# Designing a nanobody against Babesia glutaredoxin-1

The target was glutaredoxin-1 from Babesia, a member of a family of small redox proteins. The site lay across helices and neighboring strands, mixing polar and hydrophobic side chains. All structures and binding outcomes here came from computation, and none was measured.

Target sequence: MRGSDISHWVNGSINKSKVVVFSKTTCPYCIKANGILNSVAPKQLTINQLDDNPDRAEIMEYFRETTGAATVPRVFIGGKFFGDCSKTVAANESGELKKVLEEAGCQ

Starting nanobody: QVQLQESGGGSVQPGGSLTLSCAASGYTSSFPNMGWFRQAPGKENEGVAAISRRGRYTTYADSVKGRFTISRDNAKDTVYLRMNSLKPEDTAIYYCASLNFGSFGRKARDYWGQGTQVTVSS

The two are predicted to dock like this:
């Protein structure tokens, strides 16, 4: 997948549902974040597992440039980059996650 | 705080070309991910093109792929939209915007400018 194809694919992917996570199945941070998001927005959650994606390295470089880190999880809510696992945990504990989900139209 | 000023709009015949510029000011460390959006009268705002903060990645709406090119010059804190093979349906007010990341979504915009008119008429 070429650079412009990566951008187009990611843009399409983040619009598939109101909560979208780019993830790896064995990553402990991904498991934790996905668990939180599944508990609060189960009907609006899409998880893109990158484990066997042949374009994974370029997808992660796209995230480095556009979000500041080439790490998983990459959490998107309402088509907007939300954060990583630490952000998700903190936002859940503070009540911010509920507010962001409500603004995105999640129930 | 980012302030954005678009320029370069105008009237052209179908098949013509224009280049829009978006000058940015007020940022502290790096010129952000940027995009161009447009709004035709009576229509919803739509994303046209986006470019990552260092310019490595670009995204285009299907309606403009192959005709429009987004680019940036970070030494001048400026983003460009080169528009070729213009059609009457490209008539709109064009806005540049800073983006949360490389997305076209309306909620991805952090700041946007006042806009510049592009008119493509017979």
């Amino acid at each position: 997948m070429r650079g412009s194809d990566i951008s187009h694919w990611v843009n399409g992917s983040i619009n598939k549902s109101k909560v979208v996570v780019f993830s790896k199945t064995t990553c402990p941070y991904c498991i934790k974040a996905n668990g939180i998001l599944n508990s609060v927005a189960p009907k609006q959650l899409t998880i893109n597992q990158l484990d066997d994606n042949p374009d994974r390295a370029e997808i992660m470089e796209y995230f480095r440039e556009t979000t500041g880190a080439a790490t998983v999880p990459r959490v998107f809510i309402g088509g907007k980059f939300f954060g990583d696992c630490s952000k998700t945990v903190a936002a859940n504990e503070s009540g911010e996650l509920k507010k962001v989900l409500e603004e995105a139209g999640c129930q | 705080q980012v302030q954005l000023q678009e320029s370069g709009g105008g009237s052209v015949q179908p098949g013509g070309s224009l280049t829009l510029s978006c000058a940015a000011s007020g940022y502290t460390s790096s010129f952000p991910n940027m995009g161009w959006f447009r709004q035709a009268p009576g229509k919803e705002n739509e994303g046209v093109a986006a470019i990552s903060r260092r310019g490595r990645y670009t995204t285009y709406a299907d309606s403009v792929k192959g005709r429009f090119t987004i680019s940036r010059d970070n030494a001048k804190d400026t983003v460009y939209l080169r528009m070729n093979s213009l059609k009457p349906e490209d008539t709109a007010i064009y806005y540049c915007a800073s983006l949360n990341f490389g997305s076209f979504g309306r909620k991805a915009r952090d700041y946007w400018g006042q806009g510049t008119q592009v008119t493509v008429s017979s």

Numbering is sequential along each chain, without an antibody numbering scheme. Initially, the binder's CDR2 loop gathered around target Glu65, CDR3 reached target Asn11, Ile14, Phe76 and Phe81, and Asn33 in CDR1 hydrogen-bonded to the backbone of target Thr66. Each design was made from the best one so far, called the parent.

## 1. G105S

Binder Gly105, in CDR3, had no steady target contact. With serine there, predicted affinity was essentially unchanged, and the parent stayed. Ser105 only grazed target Gly79, while binder Phe104 lost its backbone hydrogen bond to target Asn11.

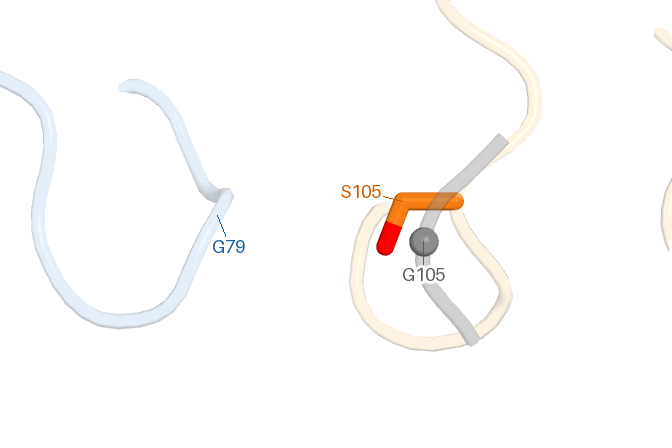
G105S beside target Gly79, with the old side chain gray, the new one orange and target residues blue. In every panel, a dashed line is a polar contact in that particular model; the text follows the consensus of the predictions, so the two can differ.

## 2. Y57D, T58Y, F101R, F104D

In CDR2, Tyr57 lay against target Gly3, Glu58, Glu61, Tyr62 and Glu65, and Thr58's backbone bonded to target Ser7. In CDR3, Phe101 touched target Ile14, Thr66 and Phe76, and Phe104's backbone bonded to target Asn11. The design scored far below the parent, with no reliable placement. Aspartate among glutamates and arginine against hydrophobic residues were both plausible causes.

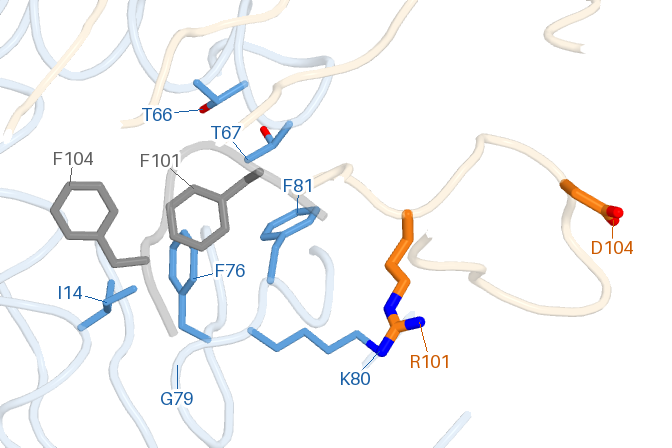
F101R and F104D overlaid on the parent's pose, near target Ile14, Phe76 and Phe81.

## 3. G102P

Gly102 in CDR3 only brushed target Tyr62 and Thr66. Predicted affinity rose sharply with proline, and this became the parent. Pro102 rested against target Thr66 and made a backbone hydrogen bond to target Asn11, although binder Tyr57 and Ser103 gave up some contacts. Proline restricts backbone rotation, so it probably held the loop in a shape suited to the site.

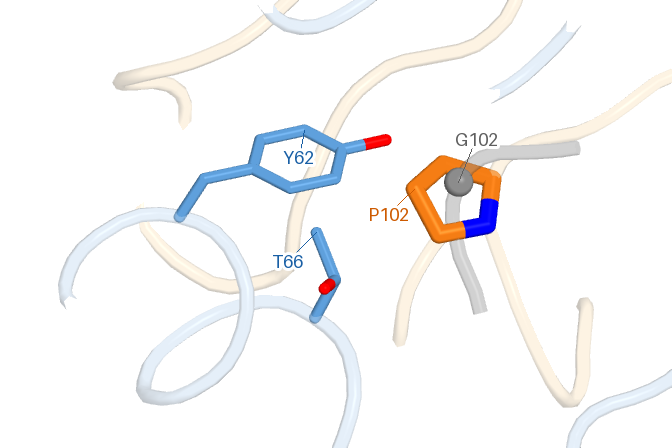
G102P beside target Tyr62 and Thr66.

## 4. Y57Q, T58S, F101A, P102L

These substitutions replaced Tyr57 and Thr58 on the target's helices, Pro102 against target Thr66, and Phe101, now nestled among target Val10, Ile14, Tyr62, Phe63, Thr66, Thr67, Phe76 and Phe81. The design badly underperformed in silico and could not be placed with confidence. Losing aromatic packing and proline's rigidity together probably removed too much support.

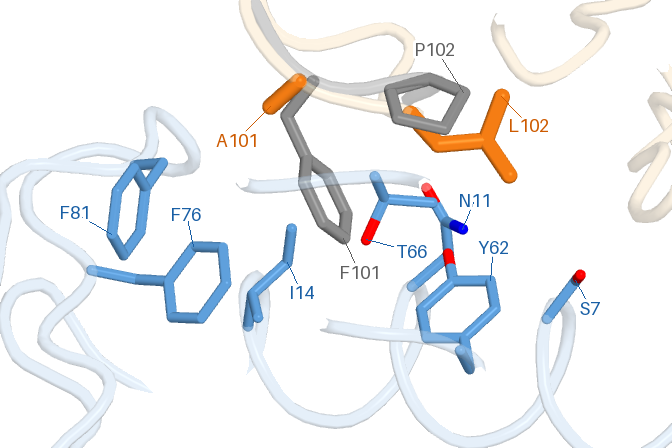
F101A and P102L overlaid on the parent's pose, near target Ile14, Tyr62, Thr66 and Phe76.

## 5. R56K, L99I

Arg56 in CDR2 formed salt bridges with target Glu61 and Glu65, whereas Leu99 in CDR3 had no steady contact. Predicted affinity fell steeply. Lys56 kept the backbone bond to target Glu65 but neither salt bridge, and Ile99 stayed off the target. The lost charge pairing may have mattered, as might a branched isoleucine at the base of CDR3.

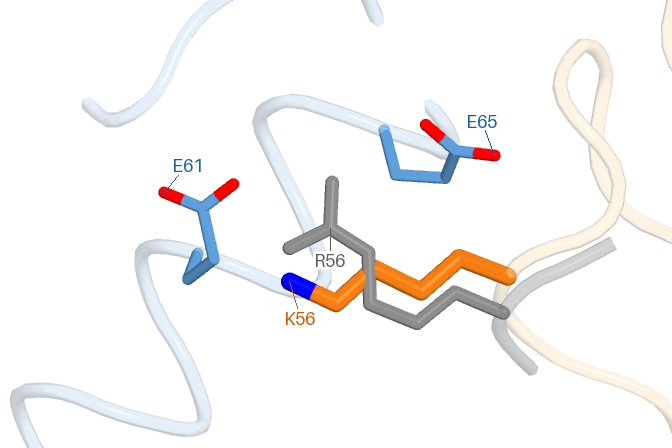
R56K beside target Glu61 and Glu65.

## 6. N100I, S103N

In CDR3, Asn100 touched target Lys80 and Phe81 and hydrogen-bonded to the latter's backbone, while Ser103 skimmed target Asn11, Ile14 and Gly79. The pair scored below the parent. Ile100 retained only packing on target Phe81, and binder Pro102 lost its bond to target Asn11. New bonds from Asn103 to target Asn11 and Gly79 apparently did not compensate.

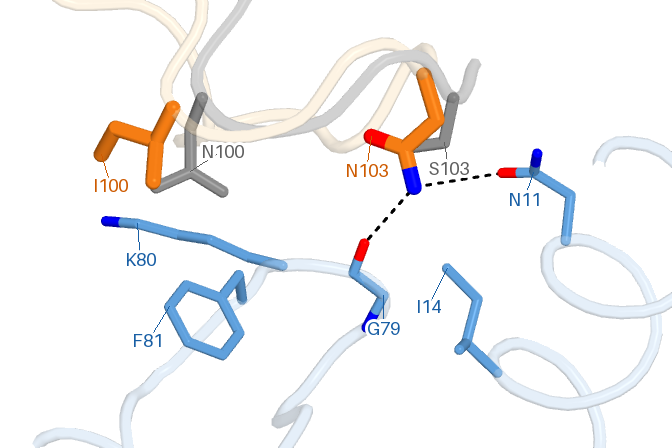
N100I and S103N near target Asn11, Gly79, Lys80 and Phe81.

## 7. P102R

Pro102, the binder residue contacting target Asn11 and Thr66, became arginine. This substitution alone caused a large fall in predicted affinity and left the pose uncertain. A long, charged residue likely supplied neither the compact fit nor the backbone restraint of proline.

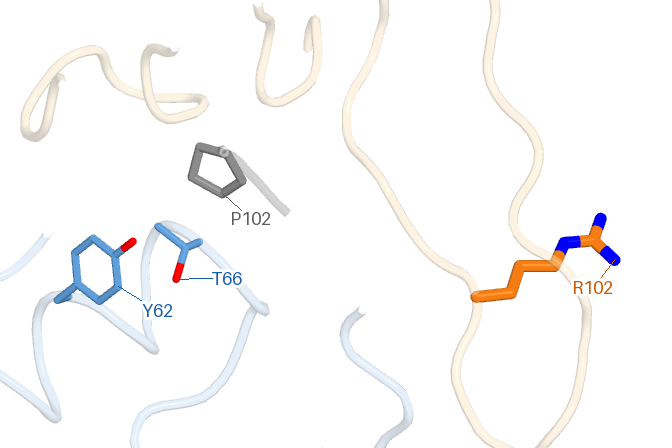
P102R overlaid on the parent's pose, beside target Tyr62 and Thr66.

## 8. N33S, R56N, Y57T, N100D

Binder Asn33 and Asn100 bonded to the backbones of target Thr66 and Phe81. Arg56 paired with target Glu61 and Glu65, and Tyr57 covered target Gly3, Tyr62 and Glu65. The design scored far below the parent, and no dependable pose emerged. Blame could not be assigned, though aspartate's charged side chain cannot donate a hydrogen bond as asparagine's can.

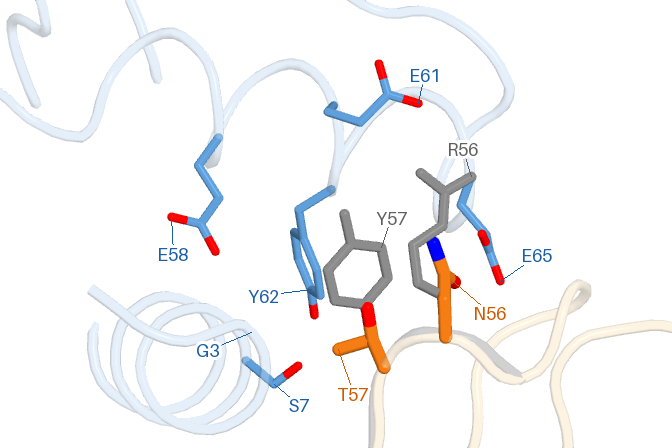
Y57T and R56N overlaid on the parent's pose, near target Glu61, Tyr62 and Glu65.

## 9. R54S, S103V, K107R, R109V

Arg54 in CDR2 held target Glu65 through packing and a backbone bond. In CDR3, Ser103 lightly touched target Asn11, Lys107 grazed target Lys80 and Glu103, and Arg109 had no steady contact. Predicted affinity fell. Ser54 hydrogen-bonded to target Glu65 and Val103 packed against target Asn11 and Ile14, while positions 107 and 109 gained little. Binder Gly55 and Arg56 lost their backbone bonds to target Glu65, suggesting a disturbed CDR2 grip.

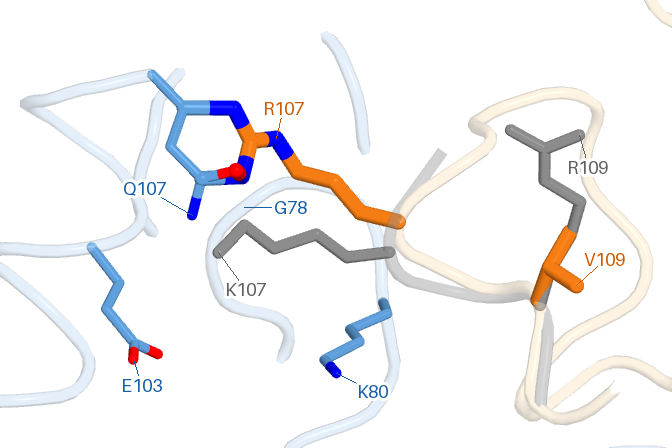
K107R and R109V near target Gly78, Lys80 and Glu103.

## 10. R56K, P102N, G105S, R109V

Binder Arg56 paired with the target's glutamates, Pro102 met target Asn11 and Thr66, and Gly105 and Arg109 lacked steady contacts. This design underperformed the parent in silico. Asn102 reproduced proline's contacts, though presumably without its rigidity, and Lys56 kept a salt bridge only to target Glu61. Ser105 and Val109 stayed clear. The fall was smaller than in design 5, so R56K alone probably did not explain that earlier drop.

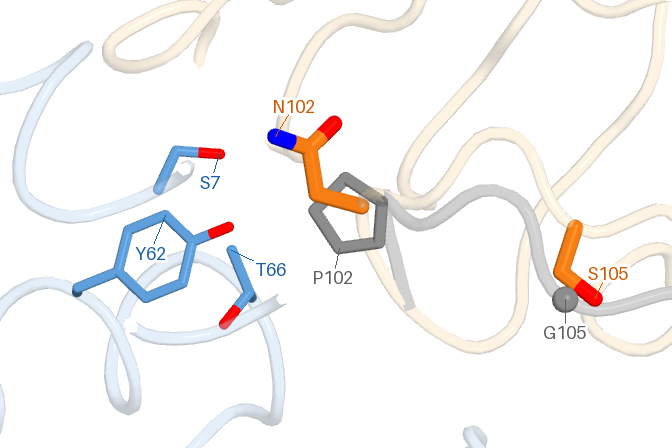
P102N and G105S, with target Ser7, Tyr62 and Thr66.

## 11. S52R, P102I

Ser52 in CDR2 hydrogen-bonded to target Glu65, and Pro102 lay against target Thr66. Predicted affinity fell a long way, with no trustworthy pose. Despite its complementary charge, arginine may have been too large for serine's place, but the loss of proline could equally have been responsible.

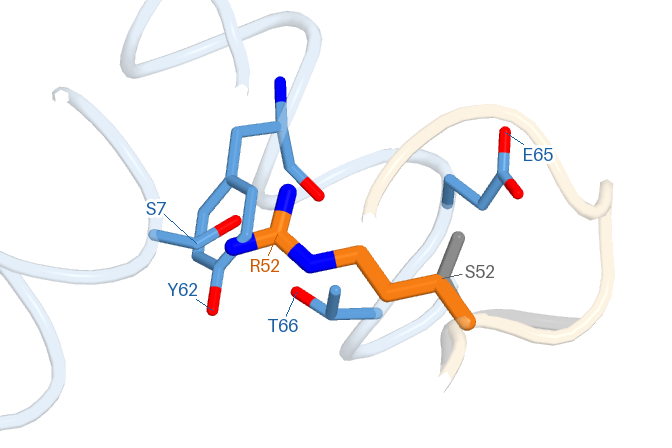
S52R overlaid on the parent's pose, near target Tyr62, Glu65 and Thr66.

## 12. Y57M

Binder Tyr57, lying across target Gly3, Tyr62 and Glu65, became methionine. The design scored far below the parent and had no convincing placement. Since nothing else changed, hydrophobicity alone seemed insufficient here, and the broad, flat tyrosine ring probably suited the helical surface better.

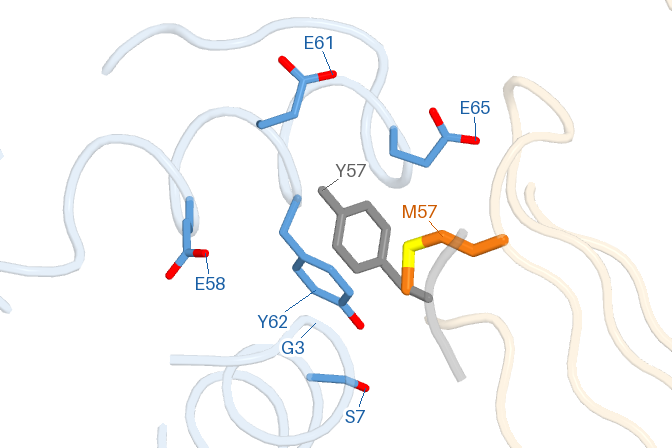
Y57M near target Gly3, Tyr62 and Glu65.

## 13. F101H, P102A

Binder Phe101 filled the hydrophobic patch around target Ile14 and Phe76, with Pro102 alongside on target Thr66. Replacing both brought a large fall in predicted affinity. His101 touched target Phe76, Lys80 and Phe81 and bonded to the target backbone, but no longer packed against target Val10, Ile14, Tyr62 or Phe63. Ala102 lost the bond to target Asn11. Polar contacts seemed a poor exchange for hydrophobic burial.

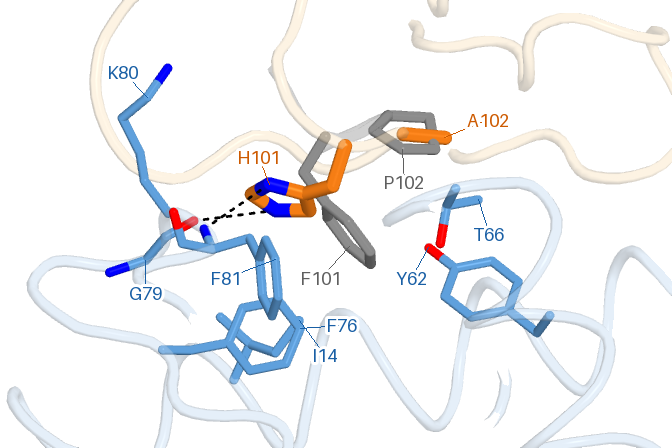
F101H and P102A among target Ile14, Tyr62, Thr66, Phe76 and Phe81.

## 14. S103T

Binder Ser103 made only glancing contact with target Asn11, Ile14 and Gly79. With threonine, the design scored level with the parent, which was retained. Thr103 hydrogen-bonded to target Asn11, perhaps offset by the loss of binder Thr58's bond to target Ser7.

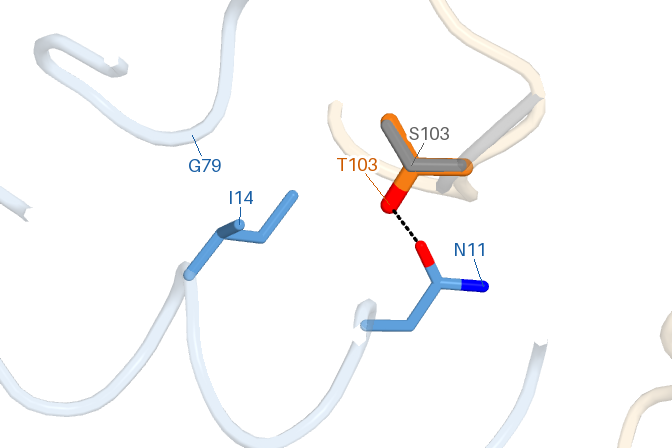
S103T near target Asn11, Ile14 and Gly79.

## 15. T28S, R54K, P102N, S103V

Thr28 in CDR1 had no steady contact, Arg54 held target Glu65, and Pro102 and Ser103 sat by target Asn11. The design underperformed by a wide margin in silico, and its pose was unresolved. Removing proline was a likely contributor, although design 10 had tolerated Asn102 better, so the other substitutions probably mattered too.

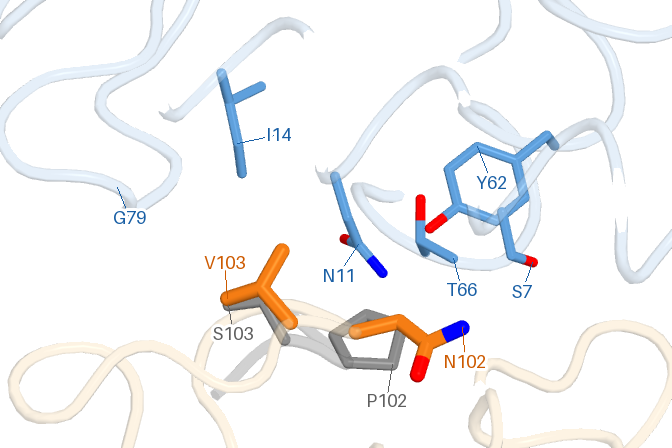
P102N and S103V near target Asn11, Ile14 and Thr66.

## 16. G105S, K107R

Binder Gly105 had no steady contact, and Lys107 just reached target Lys80 and Glu103. Predicted affinity rose, making this the new parent. Ser105 bonded to the backbone of target Gly78 and touched target Gly79. Arg107 packed against target Gly78 and Ala104 and bonded to the backbone of target Glu103. Together they seemed to extend the interface, though neither had engaged this firmly in earlier designs.

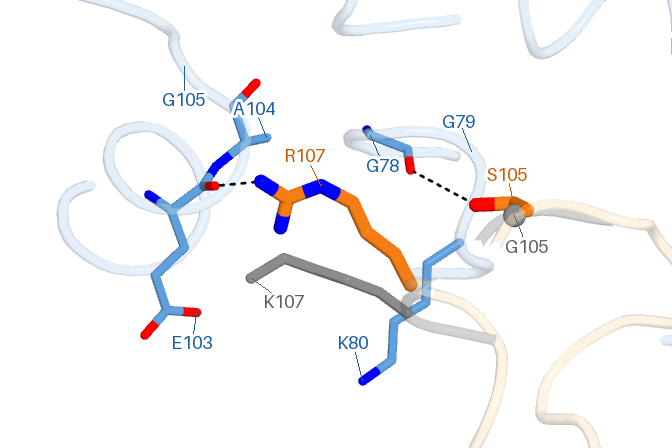
K107R and G105S near target Gly78, Gly79, Glu103 and Ala104.

## 17. F101P

Binder Phe101, seated in the target's hydrophobic patch, became proline. The design scored below the parent. Pro101 reached only target Ile14, Phe76 and Lys80, probably being too small to fill the space. New salt bridges, from binder Arg54 to target Glu65 and binder Asp110 to target Lys80, did not make up the difference.

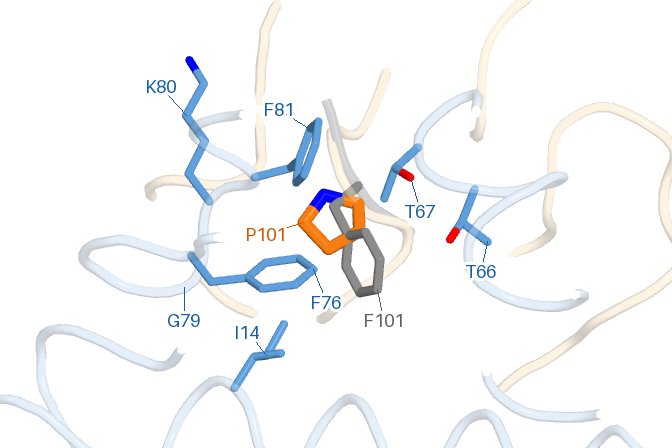
F101P near target Ile14, Phe76, Lys80 and Phe81.

## 18. P32Y, R54K, S103T, F104L

Pro32 in CDR1 had no steady contact, Arg54 held target Glu65, and Ser103 and Phe104 brushed target Asn11. This design outperformed the parent in silico and replaced it. Thr103 hydrogen-bonded to target Asn11, while Tyr32, Lys54 and Leu104 behaved much like their predecessors. Binder Arg107 gained a backbone bond to target Lys80, but Ser105 lost its contacts. Because S103T alone had been neutral, the contacts did not clearly explain the gain.

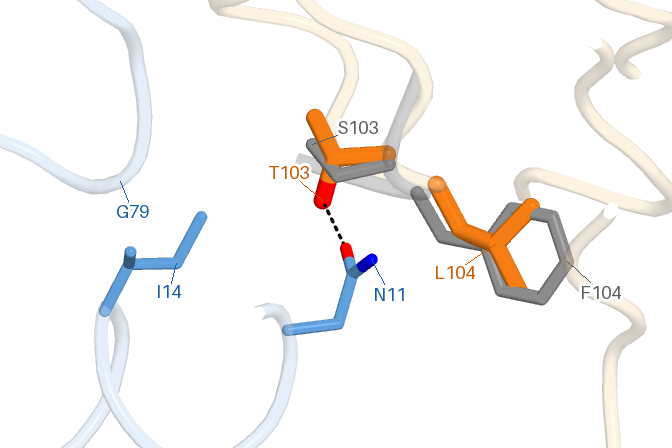
S103T and F104L near target Asn11, Ile14 and Gly79.

## 19. S52A, K54I, Y57Q, L104P

Binder Ser52, Lys54 and Tyr57 all contacted target Glu65, and Leu104 grazed target Asn11. Predicted affinity fell sharply, and no pose could be trusted. Removing a hydroxyl, a positive charge and an aromatic ring from around that glutamate probably undermined CDR2, though Pro104 may also have distorted CDR3.

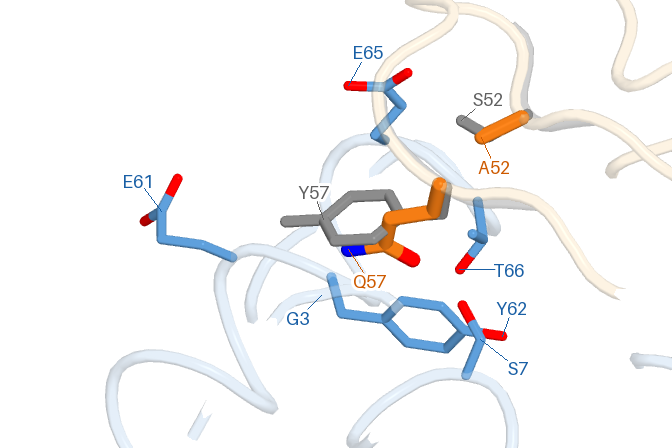
Y57Q and S52A overlaid on the parent's pose, near target Gly3, Tyr62 and Glu65.

## What the predictions favor

Design 18 was the best overall, scoring far above the start with a confidently predicted interface. It carried P32Y, R54K, G102P, S103T, F104L, G105S and K107R.

Final nanobody: QVQLQESGGGSVQPGGSLTLSCAASGYTSSFYNMGWFRQAPGKENEGVAAISRKGRYTTYADSVKGRFTISRDNAKDTVYLRMNSLKPEDTAIYYCASLNFPTLSRRARDYWGQGTQVTVSS

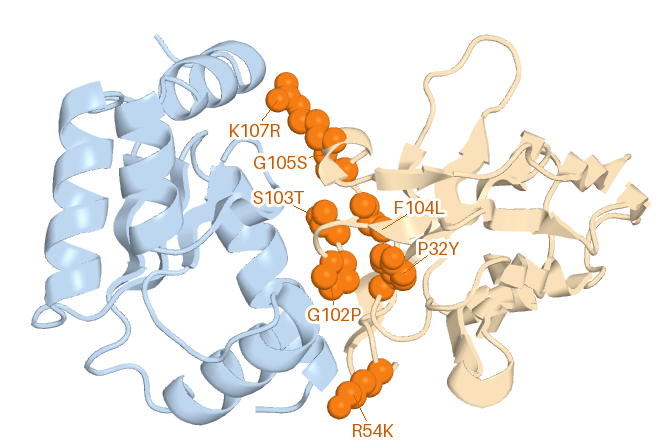
The final complex, with the target pale blue, the binder pale orange and side chains differing from the start as orange spheres.

The predictions favored a phenylalanine at binder position 101 to fill the patch around target Ile14, Tyr62, Phe76 and Phe81, followed by a rigid proline at 102 against target Thr66. In CDR2, they favored tyrosine at 57 and a loop surrounding target Glu65 with backbone hydrogen bonds, a small hydroxyl at 52 and a positive charge at 56.

At the edges, the best model used binder Asn33, Asn100 and Arg107 to bond to the target's backbone and Thr103 to reach target Asn11, though their individual benefits were not established. The changes to avoid were shrinking or adding polarity at position 101, replacing Pro102 and removing the ring of Tyr57. Every design that did any of these scored below its parent, even when it gained polar contacts elsewhere.